Designing a nanobody against a thioredoxin-like protein

The surface this nanobody covers is made of several helices, neighbouring loops and parts of beta strands, and it mixes hydrophobic side chains with polar and charged ones. It belongs to a thioredoxin-like fold domain-containing protein from a marine sediment metagenome. Every structure and binding outcome here is computed, and none has been measured.

Target sequence: MAIQEKFDECYSIEDNQKALACLKEMVKHSSGSCRPKLVLLTQKNCVPCSEEKTLRKPDIASGVIQEVNIDSSEGLEIIAKNGIDNVPALLFLDCNNNLINPSV

Starting nanobody sequence: EVQLVESGGGLVQPGGSLRLSCVGSGRTSRISYMGWYRQAPGQEPEFLARISEFGTITYADSVKGRFTISRDLAKSTVYLQMDYLKPEDTAVYYCNAAGFFTPGGAWGQGTQVTVSS

The two are predicted to dock like this:
């Protein structure tokens, strides 16, 4: 089953919390060498970033959400590839750090 | 895509008040947060306040107690009530909206607030 098709199924859920839970389950149950991931992109000295990290603390601790600093090499790659212009940002990425967008 | 339009800026005396408005249009259903930033000339943008889709509000320490964020969900509008304004509050004020499923979000054009005697 294609990652895009499953993402679109989760995205079709109107309730944002339930849609996010759907994506978290997708990440938890994915297998293989190229797995999707949820990334919380943050920066230092960022009040909204601190609040978002607190809200997502259980998911960050379990590894379902990966926190990535914008100054890290991975953070810079994600920003450059996807044109991210604000933090905090919770992103659904493929294994090559490309943002997965709804197809419709 | 989401478009944001700020209004309500202007010139005000120290100790005065202003109320900023930010109206969102377009695909607003996936917005998780709306908020306010400001930028004075030669400075980095400063976070002021945000409100989530569930009503959770966060303020920067620098404005807590003086600024109040609120919203009208039916109109996709967020407000910033600014009281006891000081000259150091002079800046361009920007509205921001972002969502978990629409990364990149949206920014308004900005509205100038000038606090001068």
């Amino acid at each position: 089953m294609a990652i895009q098709e499953k993402f679109d199924e989760c995205y079709s859920i109107e309730d944002n919390q339930k849609a996010l839970a759907c994506l978290k389950e997708m990440v938890k149950h994915s297998s293989g060498s190229c797995r999707p991931k949820l990334v919380l992109l943050t920066q230092k000295n960022c009040v909204p970033c601190s609040e978002e990290k607190t809200l997502r603390k259980p998911d960050i601790a379990s590894g379902v959400i990966q926190e990535v600093n914008i100054d890290s090499s991975e953070g810079l790659e994600i920003i450059a590839k996807n044109g991210i212009d604000n933090v905090p940002a919770l992103l659904f990425l493929d294994c090559n750090n490309n943002l997965i967008n709804p197809s419709v | 895509e989401v478009q944001l339009v700020e209004s309500g800026g202007g010139l005000v005396q120290p100790g005065g008040s202003l109320r900023l408005s930010c109206v969102g249009s377009g695909r607003t259903s996936r917005i998780s947060y709306m908020g306010w930033y400001r930028q004075a000339p030669g400075q980095e943008p400063e976070f002021l306040a945000r409100i989530s889709e569930f009503g959770t509000i966060t303020y920067a320490d620098s404005v807590k107690g003086r600024f109040t964020i609120s919203r009208d969900l039916a109109k996709s509008t967020v407000y910033l009530q600014m009281d006891y304004l000081k000259p150091e509050d002079t800046a361009v004020y920007y509205c921001n909206a972002a969502g978990f499923f629409t990364p990149g979000g949206a920014w308004g054009q900005g509205t100038q607030v000038t606090v001068s005697s």

Residues are numbered sequentially along each chain, without an antibody numbering scheme. Each candidate is made from the best design so far, called the parent, and compared with it. All substitutions are in the nanobody, whose binding loops are CDR1, CDR2 and CDR3.

1. What does threonine in place of Pro103, in CDR3, do? Prediction: binding is about unchanged, and the starting design remains the parent. Proline rests against target Leu99. The candidate cannot be placed reliably on the target, so the threonine's contacts are unknown.

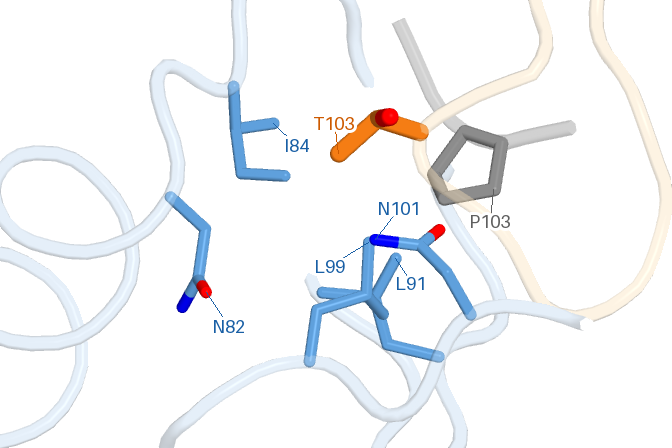
Threonine in place of Pro103, with the old side chain gray, the new one orange and target residues, including Ile84, Leu91 and Leu99, blue. These views use one predicted model apiece and draw its polar contacts as dashes; some don't hold up in repeat predictions, and the text doesn't count them.

2. How does CDR2 fare with tryptophan in place of Glu53 and methionine in place of Phe54? Prediction: the pair is expected to hurt, and the parent stays. Glu53 hydrogen-bonds to target Asn16, and Phe54 lies against target Gln17. With two substitutions and no dependable model of the new complex, neither can be singled out.

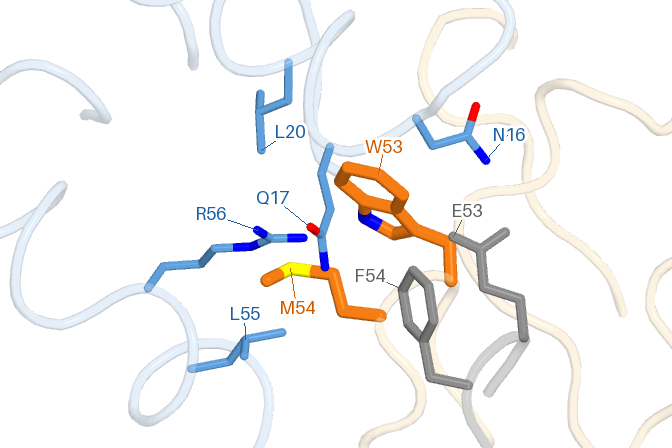
Tryptophan in place of Glu53 and methionine in place of Phe54, with target Asn16, Gln17, Leu55 and Arg56.

3. What about lysine in place of Arg30 in CDR1, with tryptophan in place of Phe100 in CDR3? Prediction: the effect is positive, and this candidate becomes the parent. Lysine keeps the arginine's contacts with target Tyr11, Ile13 and Asn16, giving up a hydrogen bond to the Glu14 backbone. Phenylalanine touches target Leu90, whereas the larger tryptophan also reaches Asn16 and Leu20. Binder Tyr33 trades its hydrogen bond with target Glu52 for bonds to Asn86 and the Pro88 backbone. The wider reach at position 100 may help, but the two substitutions are not tested separately.

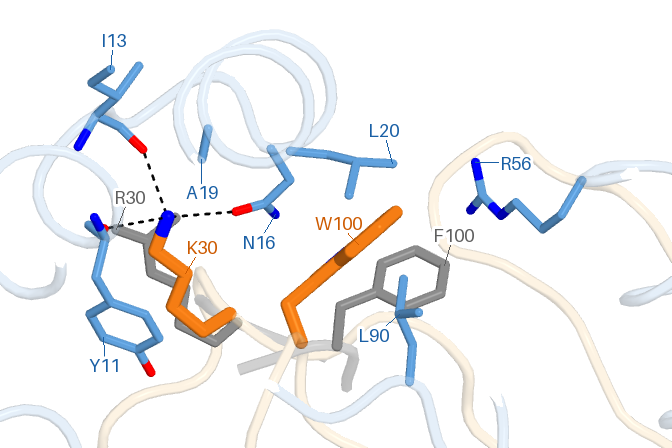
Lysine in place of Arg30 and tryptophan in place of Phe100, with target Tyr11, Ile13, Asn16, Leu20 and Leu90.

4. What follows from tyrosine in place of Arg50 in CDR2 and arginine in place of Gly104 in CDR3? Prediction: binding is improved, and both are carried forward. Tyrosine keeps the contact with target Pro48, adds one with Glu51 and replaces a salt bridge to Glu52 with a hydrogen bond. Glycine only grazes target Asp85, while arginine lays a positive side chain against that acidic residue. Either change could contribute.

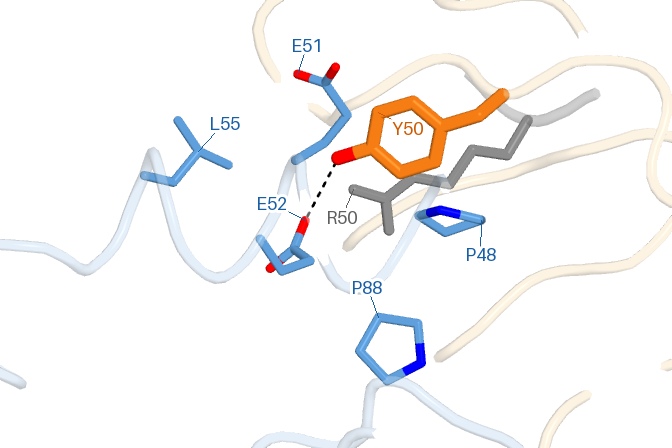
Tyrosine in place of Arg50, with target Pro48, Glu51 and Glu52.

5. What happens with threonine in place of Glu53 in CDR2 and glycine in place of Thr102 in CDR3? Prediction: the pair is strongly deleterious, so the parent is retained. Glu53 touches and hydrogen-bonds to target Asn16, whereas Thr102 only brushes target Leu90 and Leu91. The candidate's placement is uncertain, and this comparison alone cannot apportion the loss.

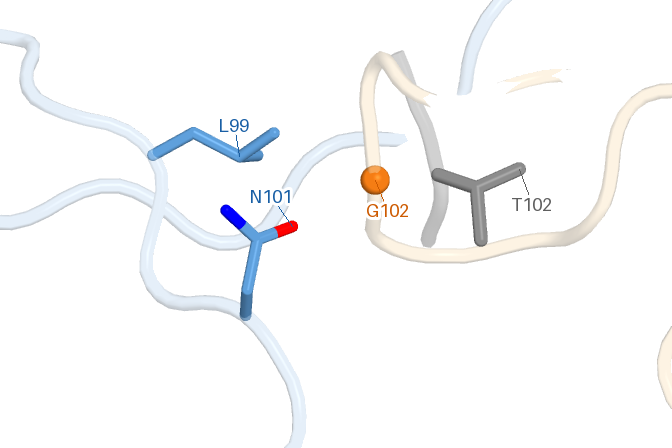
Glycine in place of Thr102, with target Leu99 and Asn101.

6. Does lysine in place of Thr58, in CDR2, help or hurt? Prediction: it is expected to hurt and is not kept. Both side chains touch target Val47 and Glu51, and lysine turns the hydrogen bond with Glu51 into a salt bridge. However, binder Tyr50 loses its hydrogen bond to target Glu52, and binder Tyr33 its bond to the target's Pro88 backbone. A new charge pair may not repay the disturbance a long side chain causes around it.

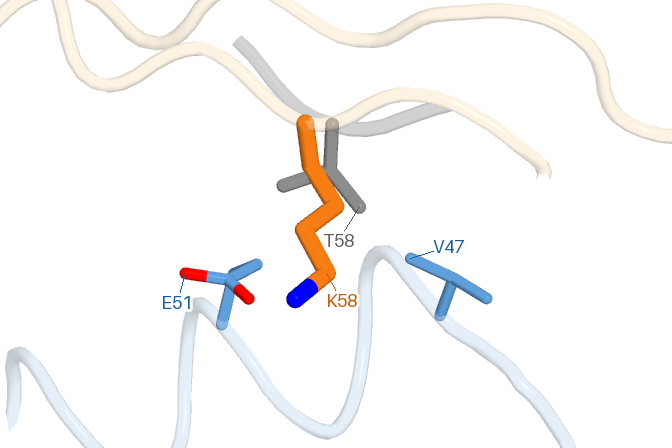
Lysine in place of Thr58, with target Val47 and Glu51.

7. What is the effect of alanine in place of Ile57, in CDR2? Prediction: it is beneficial, and Ala57 joins the parent. Neither residue makes a lasting contact with the target. Elsewhere, binder Glu53 exchanges its hydrogen bond to target Asn16 for one to Gln17 and a salt bridge with Arg56, while binder Trp100 loses contact with that arginine. The benefit seems indirect, perhaps arising from how CDR2 settles.

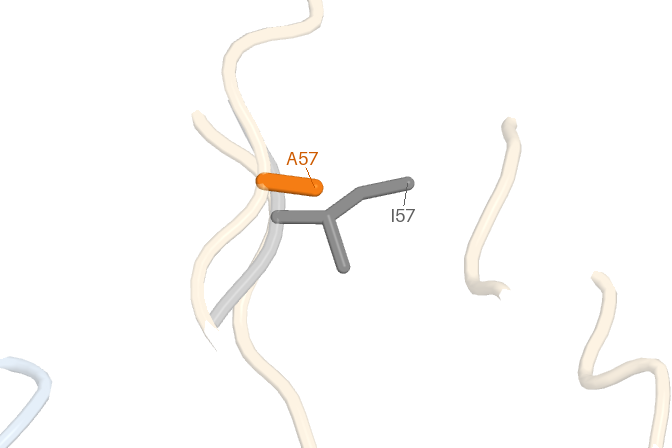
Alanine in place of Ile57, with no target residue near enough to draw.

8. How does threonine in place of Glu53 fare on its own? Prediction: binding is greatly reduced, and the parent keeps glutamate. Although close to the like-charged target Glu52, this glutamate bonds to target Gln17 and Arg56. No reliable arrangement emerges for the candidate, but a short, neutral threonine cannot form the salt bridge. This substitution could also account for the loss in candidate 5.

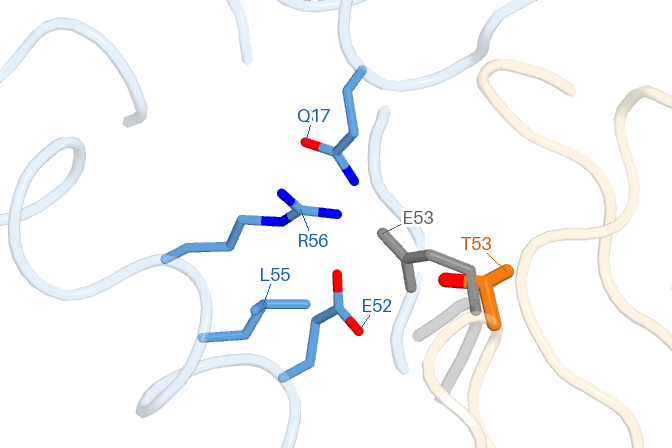
Threonine in place of Glu53, with target Gln17, Glu52 and Arg56.

9. What does arginine in place of Tyr50, restoring the starting residue, do? Prediction: the effect is negative, so tyrosine stays. Arginine touches target Pro48 and forms a salt bridge with Glu52, but lacks the ring's packing against Glu51 and Glu52. Binder Tyr33 also loses its hold on target Val87 and Pro88. Acidic as this patch is, it appears to prefer a broad ring with a hydroxyl to a positive charge.

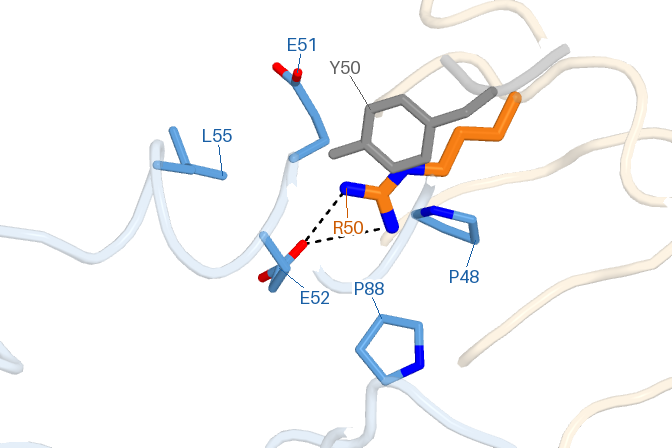
Arginine in place of Tyr50, with target Pro48, Glu51, Glu52 and Pro88.

10. What comes of tryptophan in place of Ile31, in CDR1? Prediction: it is deleterious, and the parent stands. Either side chain only skims target Asn16, so the added bulk finds no new partner. Binder Phe101 gains contact with target Phe92, but binder Glu53 loses its bond to target Gln17 and binder Trp100 leaves target Leu90. Those indirect losses may outweigh the gain.

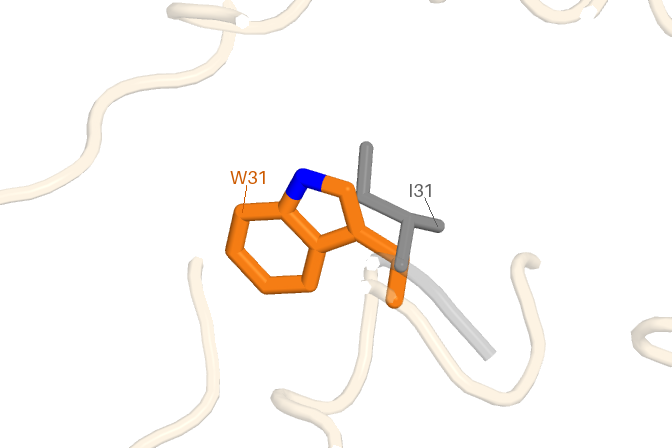
Tryptophan in place of Ile31, with no target residue close enough to show.

11. What if threonine in place of Glu53 is paired with alanine in place of Pro103? Prediction: the pair is expected to hurt badly and is set aside. Threonine has no stable partner, so the bonds to target Gln17 and Arg56 disappear, and binder Tyr33 loses contacts too. Alanine gives up target Leu99 but preserves the contact with Ile84 and the backbone hydrogen bond with Asp85. Given candidate 8, position 53 is the likelier cause.

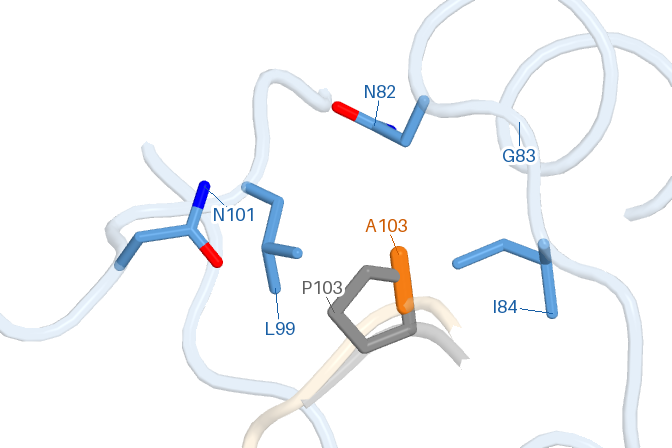
Alanine in place of Pro103, with target Gly83, Ile84 and Leu99.

12. What does glycine in place of Thr102 do alone? Prediction: it is roughly neutral, and the parent keeps threonine. Both residues make only glancing contacts around target Leu90 and Leu91. A new hydrogen bond from binder Arg27 to the backbone of target Val104 brings no evident advantage. This tolerance again points to position 53 in candidate 5.

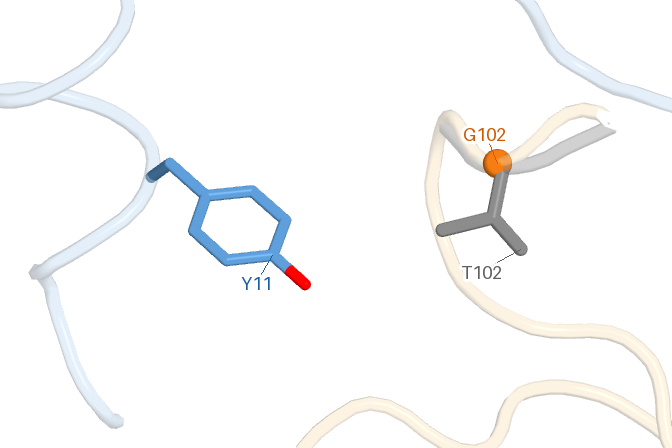
Glycine in place of Thr102, with target Tyr11.

13. How does CDR3 respond to leucine in place of Gly99 and alanine in place of Pro103? Prediction: binding is improved, and both enter the parent. Binder position 99 has no consistent target contact before or after. Alanine retains the proline's contacts with target Ile84 and Asp85 and loses the one with target Leu99. These contacts do not explain the gain, and neither substitution can take sole credit.

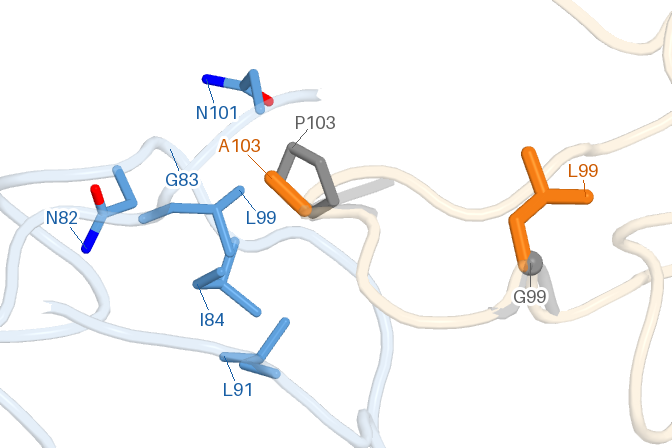
Leucine in place of Gly99 and alanine in place of Pro103, with target Ile84, Leu91 and Leu99.

14. What about asparagine in place of Tyr50 with leucine in place of Phe54, both in CDR2? Prediction: the effect is negative, and neither is kept. Asparagine reaches target Pro48 but not Glu51 or Glu52, and leucine loses the phenylalanine's contacts with target Gln17 and Leu55. Binder Tyr33 also loses its bond to target Asn86. The smaller side chains probably leave this helical surface less well covered.

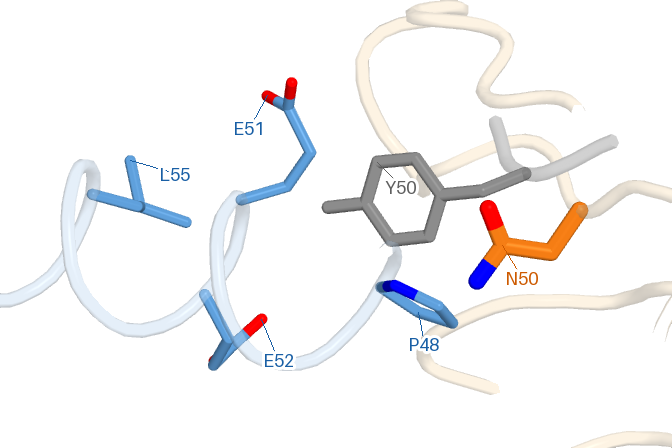
Asparagine in place of Tyr50, with target Pro48, Glu51 and Glu52.

15. What is the effect of threonine in place of Ala103, in CDR3? Prediction: it is strongly deleterious, so alanine stays. Threonine hydrogen-bonds to the backbone of target Asn82 and Gly83 and touches Ile84 and Leu91, but the backbone bond with Asp85 is gone. Farther away, the binder's framework residue Phe47 loses target Val47 and Pro48. The local gains may come at the cost of the overall fit. Threonine is about neutral in candidate 1, so its effect seems to depend on the parent.

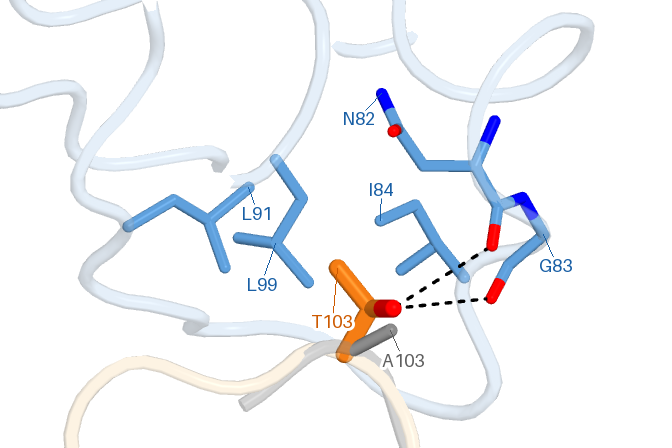
Threonine in place of Ala103, with target Asn82, Gly83, Ile84 and Leu91.

16. Does tyrosine in place of Trp100, in CDR3, help or hurt? Prediction: it is expected to help, and this candidate becomes the parent. Tyrosine keeps the contacts with target Asn16 and Leu90, gives up Leu20, lies against Arg56 and hydrogen-bonds to Gln17 and Arg56. A ring tipped with a hydroxyl plausibly suits this border between hydrophobic and polar surface.

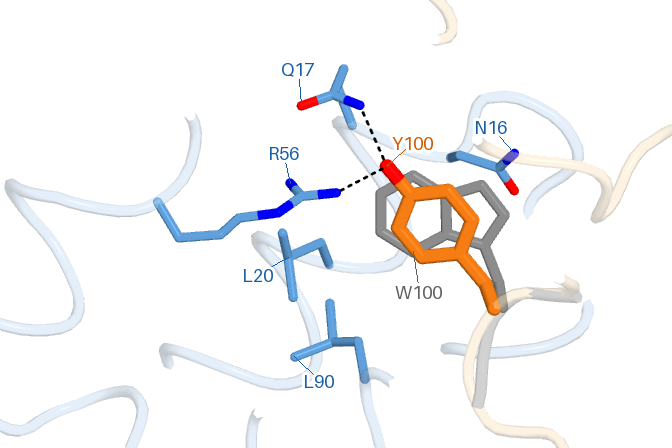
Tyrosine in place of Trp100, with target Asn16, Gln17, Leu20, Arg56 and Leu90.

17. What follows from lysine in place of Tyr50 in CDR2 and histidine in place of Gly105 in CDR3? Prediction: binding is sharply reduced, and the parent is retained. The nanobody shifts on the target, and lysine, lacking the tyrosine's contacts with target Pro48, Glu51 and Glu52, merely brushes Asn86 and Val87. Histidine hydrogen-bonds to target Asp85, as the glycine backbone does. Losing the ring is a plausible cause given candidates 9 and 14, though histidine may contribute.

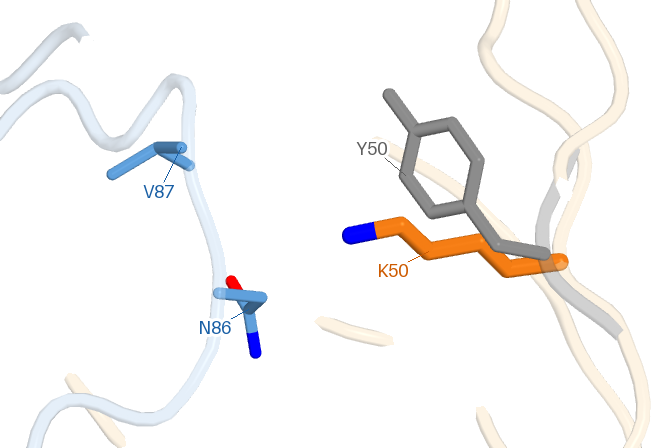
Lysine in place of Tyr50, with the parent overlaid on the candidate's pose beside target Asn86 and Val87.

18. What happens with phenylalanine in place of Tyr33 in CDR1 and isoleucine in place of Phe54 in CDR2? Prediction: binding is essentially unchanged, and the parent stays. Without the hydroxyl, position 33 loses its hydrogen bonds to target Asn86 and the Val87 and Pro88 backbone, yet it still touches Glu52 and Pro88 and adds Pro48. Isoleucine keeps target Leu55 but not Gln17. The ring at 33 may matter more than its hydroxyl, unless the two substitutions offset each other.

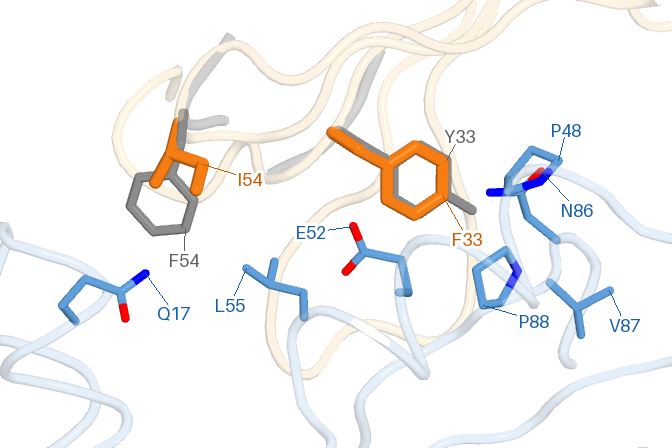
Phenylalanine in place of Tyr33 and isoleucine in place of Phe54, with target Gln17, Pro48, Glu52, Leu55, Asn86 and Pro88.

The best design overall is candidate 16, which carries Lys30, Tyr50, Ala57, Leu99, Tyr100, Ala103 and Arg104. Its predicted binding is greatly improved over the start, and its interface is modelled with confidence.

Final nanobody sequence: EVQLVESGGGLVQPGGSLRLSCVGSGRTSKISYMGWYRQAPGQEPEFLAYISEFGTATYADSVKGRFTISRDLAKSTVYLQMDYLKPEDTAVYYCNAALYFTARGAWGQGTQVTVSS

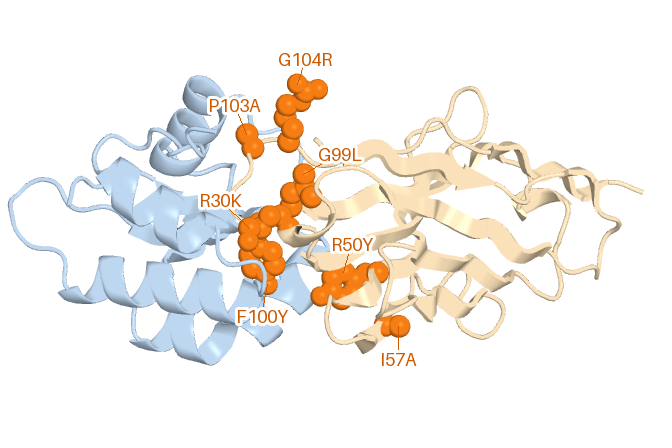
The whole final complex, with the target pale blue, the nanobody pale orange and the side chains that differ from the start as orange spheres.

Against this target, the predictions most clearly favor glutamate at binder position 53, facing target Gln17 and Arg56, and tyrosine at 50, spread over target Pro48, Glu51 and Glu52. At binder position 100 they prefer tyrosine to tryptophan, probably because it combines packing with hydrogen bonds. At 58 they prefer a compact threonine to lysine, and at 57 alanine to isoleucine, even without direct contact.

The rest of the modelled interface includes binder Phe101, never varied here, which sits among the target's hydrophobic Phe7, Tyr11, Leu20, Leu23, Leu38 and Leu90. Binder Lys30 bonds to target Asn16 and the nearby backbone, and the binder's rings at 33 and 47 cover target Pro88 and Pro48, respectively. Binder Ala103, Arg104 and Gly105 hold target Asp85 through backbone hydrogen bonds and a salt bridge.

The predictions disfavor replacing Glu53, putting a basic or small polar residue at 50, adding tryptophan at 31, and exchanging Ala103 for threonine. They tolerate glycine at 102, and phenylalanine at 33 paired with isoleucine at 54. Overall, they favor preserving the fit of the whole interface over gaining one attractive salt bridge or hydrogen bond.